# Supplementary Note: Substitutions in a Nanobody against an XRE-Family Regulator

The target is a DNA-binding transcriptional regulator with an XRE-family HTH domain, from *Aneurinibacillus*; the sequence shown may be one domain of it.

Target sequence: MPVLIQRSRLKSLLRQMGKTQRWLAKKIHFPYQRINDYANDRRTMPIEIAINCARALECSVEELFDLEEVSPAEWRSWVASRRKE

Starting nanobody, numbered sequentially from its first residue: QVQLVESGGGLVQAGGSLRLSCAASESLLSLESIGWFRQAPGPEREFVATIETKSGKMYYRNSVKGRFTISRDNAKNTVYLQMNNMKPEDTAVYYCAAISVVDDDDNSLWNYWGQGTQVTVSS

Computed backbone of the complex, before any changes:
């Protein structure tokens, strides 16, 4: 079953680990405002950033997100929407 | 205002097990999160395992996944850390900690801390 990202888990992970978004920004050498945008679901995290966040948080990339299994029809609709970008 | 009291620390041989307890002076459901941090000789206190009290979601430091289990008894206002297959690198002072206030702007703080309990793993 395909999956889609429902939301970021960055806020919850950082809170539980006792770390801040500013700490994460410094750790991966990336602007704080962009980390904040990802944590608040204002922007979709690019794959390179997700990998480096996962390395900094010592977790898997999938743990950075709430994921939802979707039907083949929902997946095809999502894919079609990406081709217009 | 919330008091946290740890117990169960001590000396254990590598491969052994210990169970830590943390008694809270108030209901666990009045807290946002509760769990365990540790500090070995070195610069930083590190996250071990925590629970979000309303959702029940649990978080583990990668190096303890599969060996440590956090659990709770809401009726007793107590959180436990079962530590199995212990290693010398687990040697540290273990602290119970809690969050009662969450700030969405990067200011979330673990506000309450116990006094700590020493855990020593001999090789």
């Amino acid at each position: 079953m395909p999956v889609l990202i429902q939301r970021s888990r960055l806020k919850s992970l950082l809170r539980q680990m006792g770390k801040t978004q500013r700490w994460l920004a410094k750790k991966i050498h990336f602007p704080y405002q962009r980390i904040n945008d990802y944590a608040n679901d204002r922007r979709t995290m690019p794959i390179e950033i997700a990998i480096n966040c996962a390395r900094a948080l010592e977790c898997s990339v999938e743990e950075l997100f709430d994921l939802e299994e979707v039907s083949p029809a929902e997946w095809r609709s999502w894919v079609a929407s990406r081709r217009k970008e | 205002q919330v008091q946290l009291v740890e117990s169960g620390g001590g000396l254990v041989q590598a491969g052994g097990s210990l169970r830590l307890s943390c008694a809270a002076s108030e209901s666990l459901l009045s807290l946002e999160s509760i769990g365990w941090f540790r500090q070995a000789p070195g610069p930083e206190r590190e996250f071990v395992a925590t629970i979000e009290t309303k959702s029940g979601k649990m978080y583990y430091r990668n190096s303890v996944k599969g060996r440590f289990t956090i659990s709770r008894d809401n009726a007793k206002n107590t959180v436990y850390l079962q530590m199995n297959n212990m290693k010398p690198e687990d040697t540290a002072v273990y602290y119970c900690a809690a969050i009662s206030v969450v700030d969405d702007d990067d200011n979330s703080l673990w506000n309450y801390w116990g006094q700590g309990t020493q855990v020593t793993v001999s090789s």

All structures and binding outcomes described here are computational estimates derived from predicted interfaces, and none has been measured.

## CDR loops around R9, R15 and Q16

Step 1 combines S33→E/E52→K/Y59→H/I99→K. Once these substitutions are made, the interaction with the target is predicted to be severely undermined, and the baseline stays as it is. In the baseline, S33 in CDR1 hydrogen-bonds to target Q16. In CDR2, E52 sits loosely near target R9, S12 and Q16, while Y59 hydrogen-bonds to R9 and packs against L13 and Q16. I99 in CDR3 packs against R15. With all four changed, the model cannot place the binder reliably, so no new contacts can be read. One plausible contributor is charge: the new lysines at 52 and 99 replace an acidic and a neutral side chain close to target arginines.

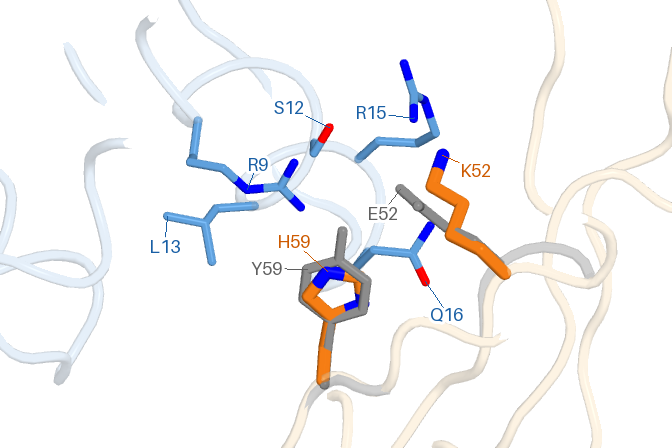
Close-up of Y59→H and E52→K, with the variant laid onto the earlier design's pose, near target R9, S12, L13, R15 and Q16; the old side chains are gray, the new ones orange and the target's residues blue. Each close-up shows one of several predicted models, with close polar atoms joined by dashes; the text counts only contacts that most of the models share.

Step 2 combines E32→D/K57→R/S100→Q/S108→G. If the binder is given these substitutions, it will likely bind the target better, and all four enter the baseline. The clearest change is in CDR2. K57 lies against target R9 despite their like charges; R57 keeps that position and adds a salt bridge to target D66. In CDR1, position 32 goes from no steady contact to a loose approach to R15. In CDR3, position 100 has no steady contact before or after, and position 108 stays only near R15. The new pairing of opposite charges at D66 probably helps, but the four substitutions are not separated.

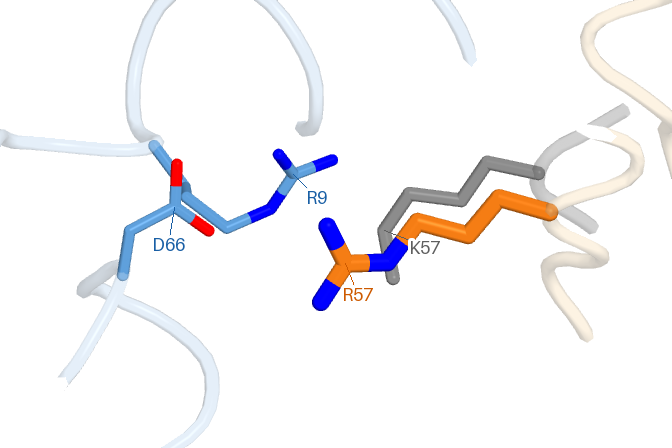
Close-up of K57→R near target R9 and D66.

Step 3 makes the single substitution N111→D, late in CDR3. Modeling suggests that, upon N111→D, the binder gains affinity for the target, and D111 joins the baseline. Neither the old nor the new side chain has a steady contact with the target. The visible change is at another CDR3 residue, D106, which now packs against target T20 and Q21 and makes a side-chain hydrogen bond to the backbone of Q21. The predicted gain belongs to N111→D, as nothing else changes, but the contacts do not show how it acts.

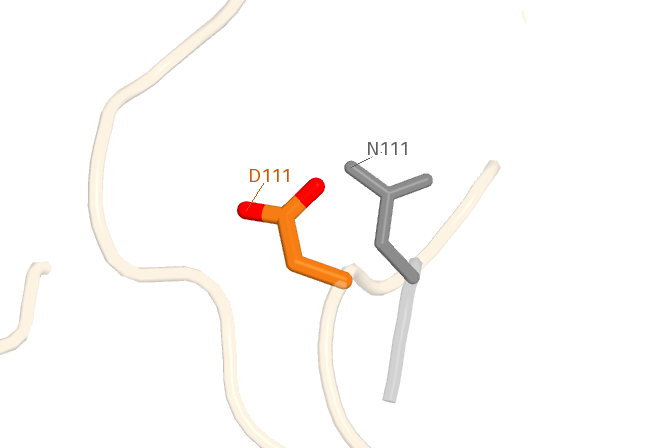
Close-up of N111→D, where no target residue is close enough to be drawn.

## Position 50 facing Q16, and its neighbors

Step 4 pairs T50→S/N107→P. Once both are made, the interaction with the target is predicted to be severely undermined, and neither is kept. T50 in CDR2 hydrogen-bonds to target Q16, while N107 in CDR3 only skirts T20. The variant has no dependable predicted arrangement, so the fate of either contact is unknown. Serine retains the hydroxyl of threonine, which makes proline, with its restricted backbone, the likelier source of trouble. The pair does not prove this.

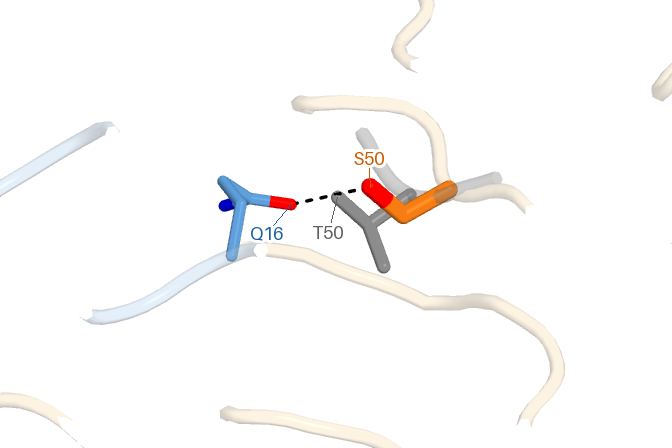
Close-up of T50→S near target Q16.

Step 5 combines D32→Y/R57→H/Y59→F/G108→I. If the binder is given these substitutions, it will likely bind the target much worse, and the baseline is unchanged. It loses D32, loosely near target R15; R57, which lies against R9 and bridges to D66; the Y59 hydroxyl, which can hydrogen-bond to R9; and the small G108, close to G18, K19 and T20. No trustworthy pose emerges for the variant. Histidine is shorter than arginine and less dependably charged, so a weaker partnership with D66 may be part of the cause.

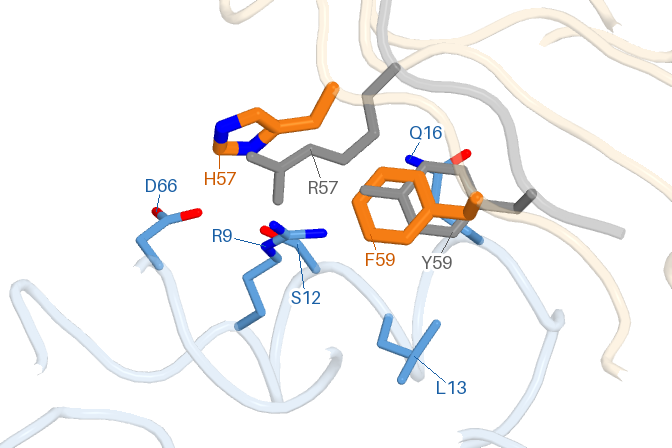
Close-up of Y59→F and R57→H near target R9, S12, L13, Q16 and D66.

Step 6 tests T50→L alone. Modeling suggests that, upon T50→L, the binder loses much of its affinity for the target, so threonine stays. The hydrogen bond to target Q16 disappears, and L50 is left only loosely near that residue. The whole binder also shifts. D32 gains a salt bridge with R15, R57 moves from R9 toward R7, and the backbone of D104 hydrogen-bonds to N36. In exchange, the S33 hydrogen bond to Q16 and the packing of framework residue F47 on M17 are lost. The likely reason is that leucine's side chain cannot hydrogen-bond to Q16.

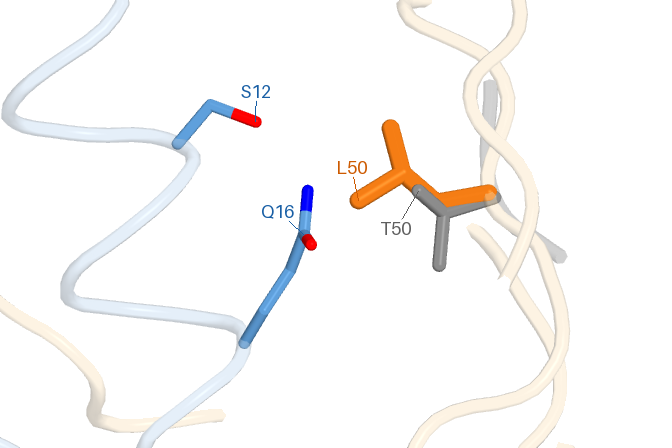
Close-up of T50→L near target S12 and Q16, with the old binder laid onto the new pose.

Step 7 pairs T50→S/V102→S. Once both are made, the interaction with the target is predicted to be undermined, and the baseline stands. S50 still hydrogen-bonds to target Q16. V102, a CDR3 residue that packs against R15, gives way to a serine that scarcely reaches it. The variant gains a salt bridge from D32 to R15 and packing of framework F37 on M17, yet these do not offset the predicted loss. The smaller, more polar serine at 102 probably gives up useful nonpolar packing, although a contribution from position 50 cannot be excluded.

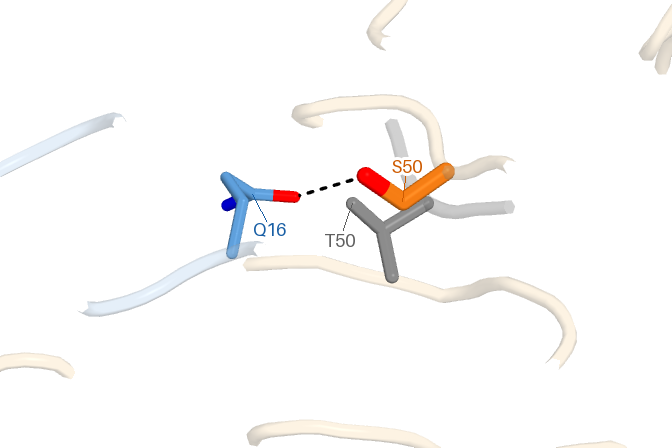
Close-up of T50→S near target Q16.

Step 8 pairs T50→P/R57→K. If the binder is given these substitutions, it will likely bind the target worse, and they are not carried forward. P50 packs against target Q16 but no longer hydrogen-bonds to it. K57 still lies against R9, but the salt bridge to D66 is gone. Framework residue N62 gains a side-chain hydrogen bond to the backbone of E58. The loss of two polar interactions in CDR2 is a reasonable explanation, though their separate weights are unknown.

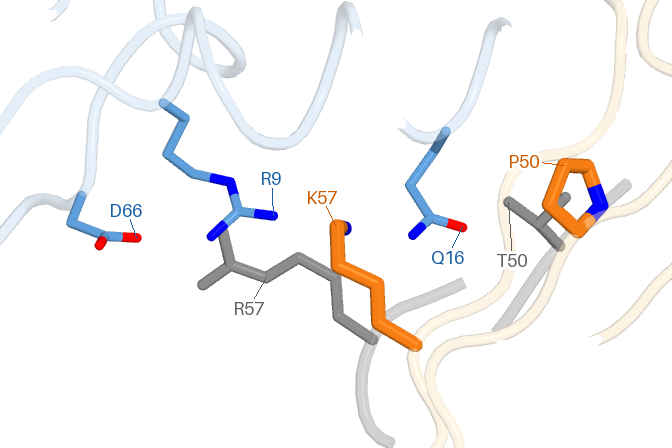
Close-up of R57→K and T50→P near target R9, Q16 and D66.

## CDR3 beside K19, T20 and Q21

Step 9 pairs D106→N/G108→Y. Modeling suggests that, upon these substitutions, the binder loses much of its affinity for the target, and the baseline remains. D106 packs against target T20 and Q21 and hydrogen-bonds through its side chain to the backbone of Q21. N106 keeps only a loose approach to K11 and Q21. Y108, by contrast, packs against R15, K19 and T20, where G108 merely comes near, and D32 gains a salt bridge with R15. More contact at 108 therefore does not bring a better prediction. Asparagine lacks aspartate's negative charge, a plausible handicap beside these basic target residues.

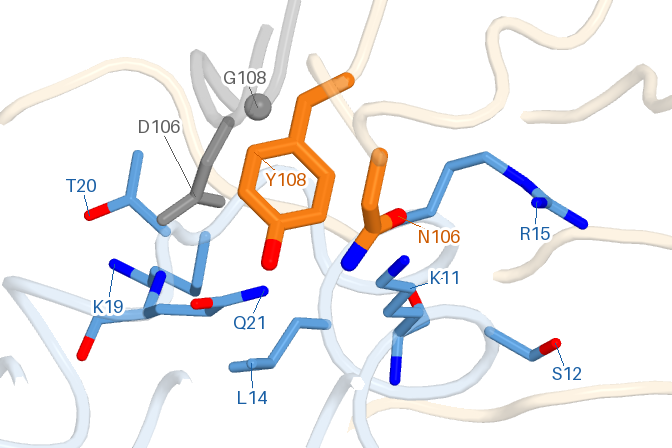
Close-up of G108→Y and D106→N near target K11, S12, L14, R15, K19, T20 and Q21.

Step 10 combines D32→E/I34→V/V102→S/L109→D. Once these are made, the interaction with the target is predicted to be severely undermined, and none is kept. D32 lies loosely near target R15 and V102 packs on it; I34 in CDR1 and L109 in CDR3 have no steady target contact. The variant's placement is too uncertain to compare. Since V102→S also appears in the milder loss of step 7, another substitution may add to the damage. Replacing nonpolar L109 with a charged residue could disturb the loop itself, but this is untested alone.

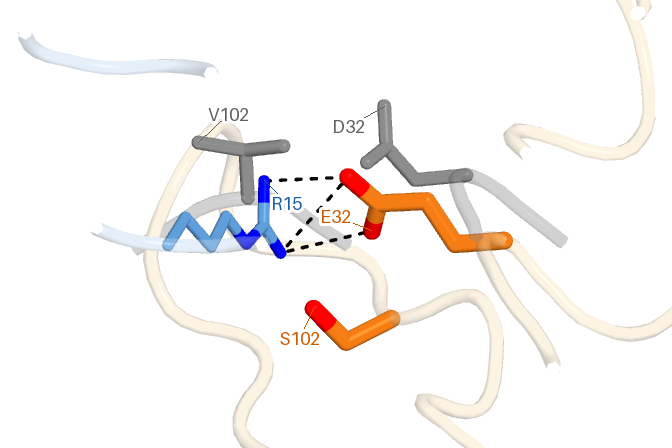
Close-up of D32→E and V102→S near target R15.

## Position 57 between R9 and D66

Step 11 tests R57→G alone. If the binder is given R57→G, it will likely bind the target much worse, so arginine is retained. R57 packs along target R9 and forms a salt bridge with D66. Glycine has no side chain with which to do either, and the model no longer settles on a credible arrangement. Because this is the only substitution, the predicted loss can be assigned to position 57. The missing length and charge are the probable reason.

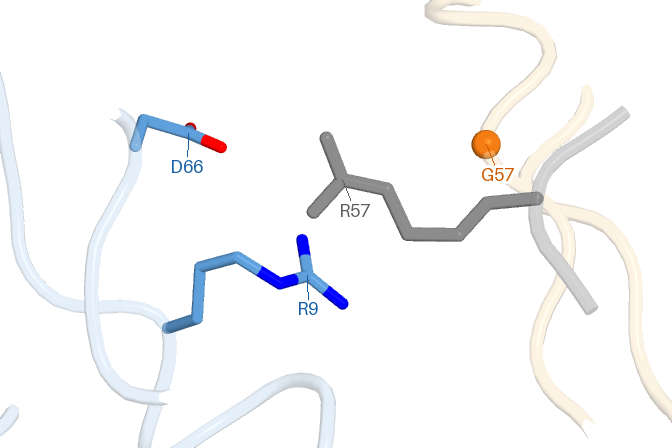
Close-up of R57→G near target R9 and D66.

Step 12 combines D32→I/R57→L/V102→I/D106→I. Modeling suggests that, upon these substitutions, the binder loses much of its affinity for the target, and the baseline holds. Three charged side chains become nonpolar: D32, loosely near target R15; R57, paired with D66; and D106, bonded to the backbone of Q21 and packed on T20 and Q21. V102→I is a milder change at a residue that packs on R15. The variant yields no reliable pose. Removing charge from a surface rich in charged residues probably accounts for much of the loss, without singling out one position.

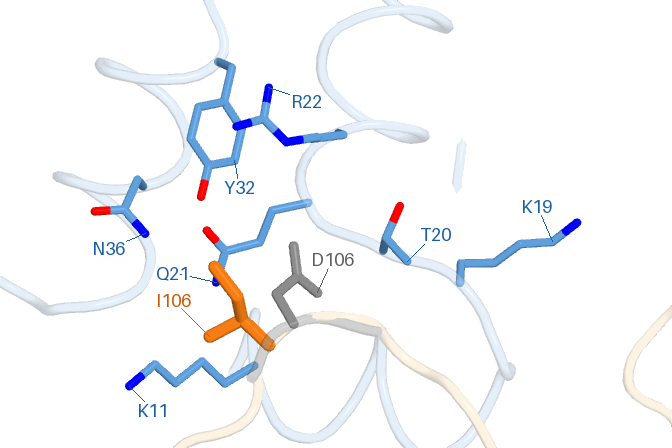
Close-up of D106→I near target K11, K19, T20, Q21, R22, Y32 and N36.

## Positions 33 and 59 around Q16

Step 13 pairs S33→A/N107→G. Once both are made, the interaction with the target is predicted to be severely undermined, and neither enters the baseline. S33 hydrogen-bonds to target Q16, which alanine's side chain cannot do; N107 only skirts T20. Again, the binder cannot be positioned with confidence. Position 107 also changes in the failed prediction of step 4. Glycine loosens a backbone where proline stiffens it, so the loop's shape there may matter, but both tests include a second substitution.

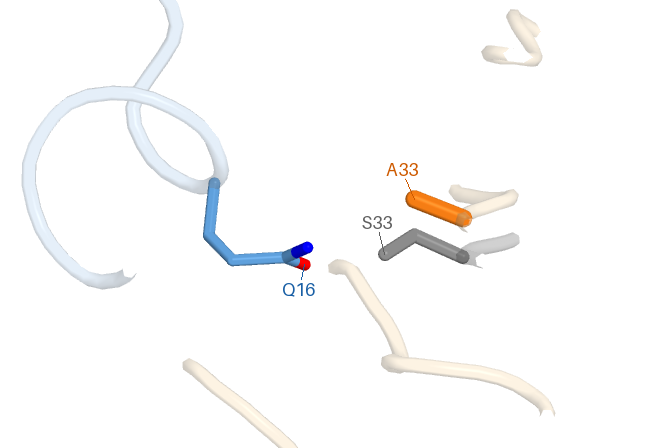
Close-up of S33→A near target Q16.

Step 14 pairs S33→N/Y59→H. If the binder is given these substitutions, it will likely bind the target better, and both join the baseline. N33 is only loosely near target Q16, without the hydrogen bond of S33. H59 gives up Y59's hydrogen bond to R9, but packs against L13, Q16, M17 and E58 and makes a side-chain hydrogen bond to the backbone of L57. Nearby, F37 now packs on M17 and G18, and F47 on E58, while I99 loses its packing on R15. Histidine is both aromatic and polar, which plausibly suits this mixed environment. The gain belongs to the pair.

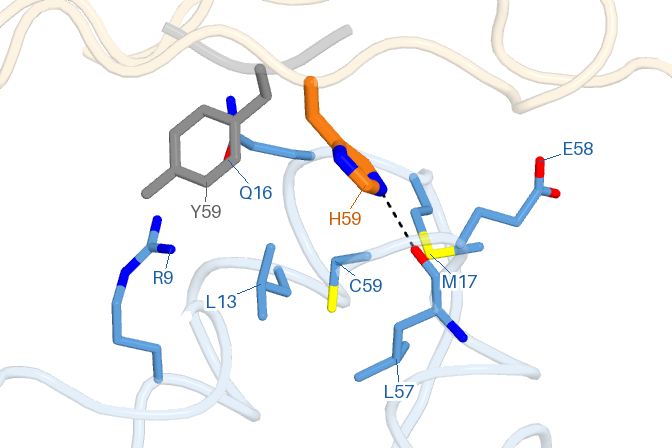
Close-up of Y59→H near target R9, L13, Q16, M17, L57, E58 and C59.

## CDR2 and CDR3 together

Step 15 combines E52→T/R57→Y/D106→G/G108→T. Modeling suggests that, upon these substitutions, the binder loses affinity for the target, and the baseline is unchanged. T52 packs on target Q16. Y57 packs on R9, L13 and Q16, keeps the backbone hydrogen bond to Q16 that R57 has in this baseline, and hydrogen-bonds to E63, but the salt bridge to D66 is gone. G106 has no steady contact, and T108 is only near R15. I99 regains packing on R15, whereas H59 loses E58, D103 loses its backbone hydrogen bond to R15, and D104 loses its salt bridge with K11. The lost charge pairs probably outweigh the added packing.

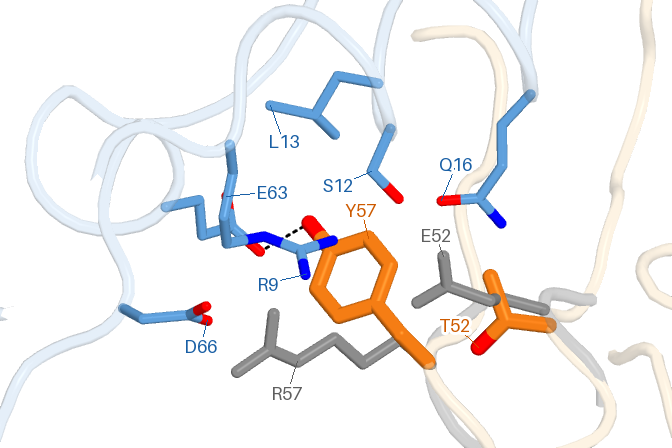
Close-up of R57→Y and E52→T near target R9, S12, L13, Q16, E63 and D66.

Step 16 combines T50→F/E52→K/R57→Q/G108→F. Once these are made, the interaction with the target is predicted to be severely undermined, and the baseline is kept. T50 now hydrogen-bonds to target Q16 through both its backbone and its side chain, and packs on it. E52 is loosely near R9, S12 and Q16, R57 bridges to D66, and G108 skirts G18, K19 and T20. The variant has no trustworthy pose. Phenylalanine at 50 is bulky and its side chain cannot replace threonine's hydrogen bond, a likely but unisolated contributor.

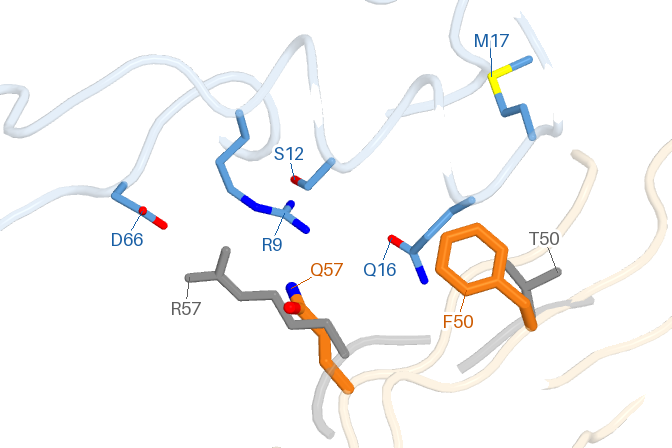
Close-up of R57→Q and T50→F, with the variant laid onto the earlier design's pose, near target R9, S12, Q16, M17 and D66.

## The final complex

The best design overall is the baseline reached at step 14, with D32, N33, R57, H59, Q100, G108 and D111 in place of the starting residues. It is predicted to bind far better than the start, though confidence in its modeled interface is only moderate.

Final nanobody: QVQLVESGGGLVQAGGSLRLSCAASESLLSLDNIGWFRQAPGPEREFVATIETKSGRMHYRNSVKGRFTISRDNAKNTVYLQMNNMKPEDTAVYYCAAIQVVDDDDNGLWDYWGQGTQVTVSS

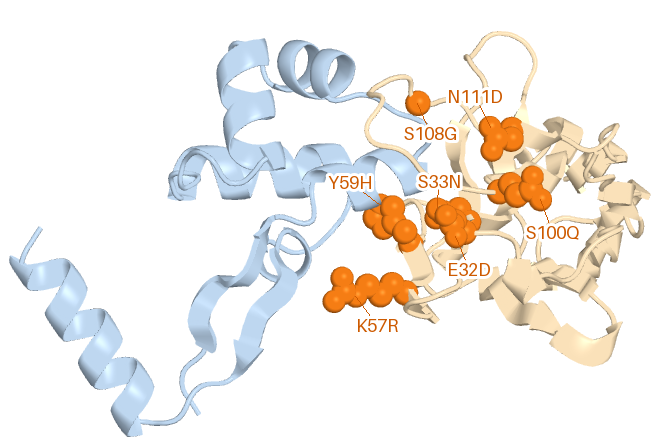
The whole final complex, with the target pale blue, the binder pale orange and the side chains that differ from the start shown as orange spheres.

## What this target wants from a binder

The predictions favor a CDR2 that meets Q16 with a small hydroxyl side chain and D66 with a long, positive one. Threonine at 50 is the best choice tried: leucine alone is much worse, and serine, proline and phenylalanine appear only in losing combinations. Arginine at 57 is supported by the large loss with glycine alone, and lysine, histidine, leucine, tyrosine and glutamine all fall in weaker combinations. Histidine at 59 looks favorable beside N33, although it also occurs in the failed first step.

In CDR3, the predictions favor aspartate at 106, facing T20 and Q21, and valine at 102, packed on R15; every replacement tried at either loses, always in company. Aspartate at 111 helps on its own, for reasons the contacts leave open. Glycine at 108 is preferable to the larger residues tried, again only in combinations. The unchanged framework residues F37 and F47 supply nonpolar packing around M17.

What to avoid, on this evidence, is a nonpolar side chain at 50 or the loss of positive charge at 57. Lysine at 52, close to R9, and neutral replacements at 106 are also best avoided, with less certainty because other substitutions accompany them.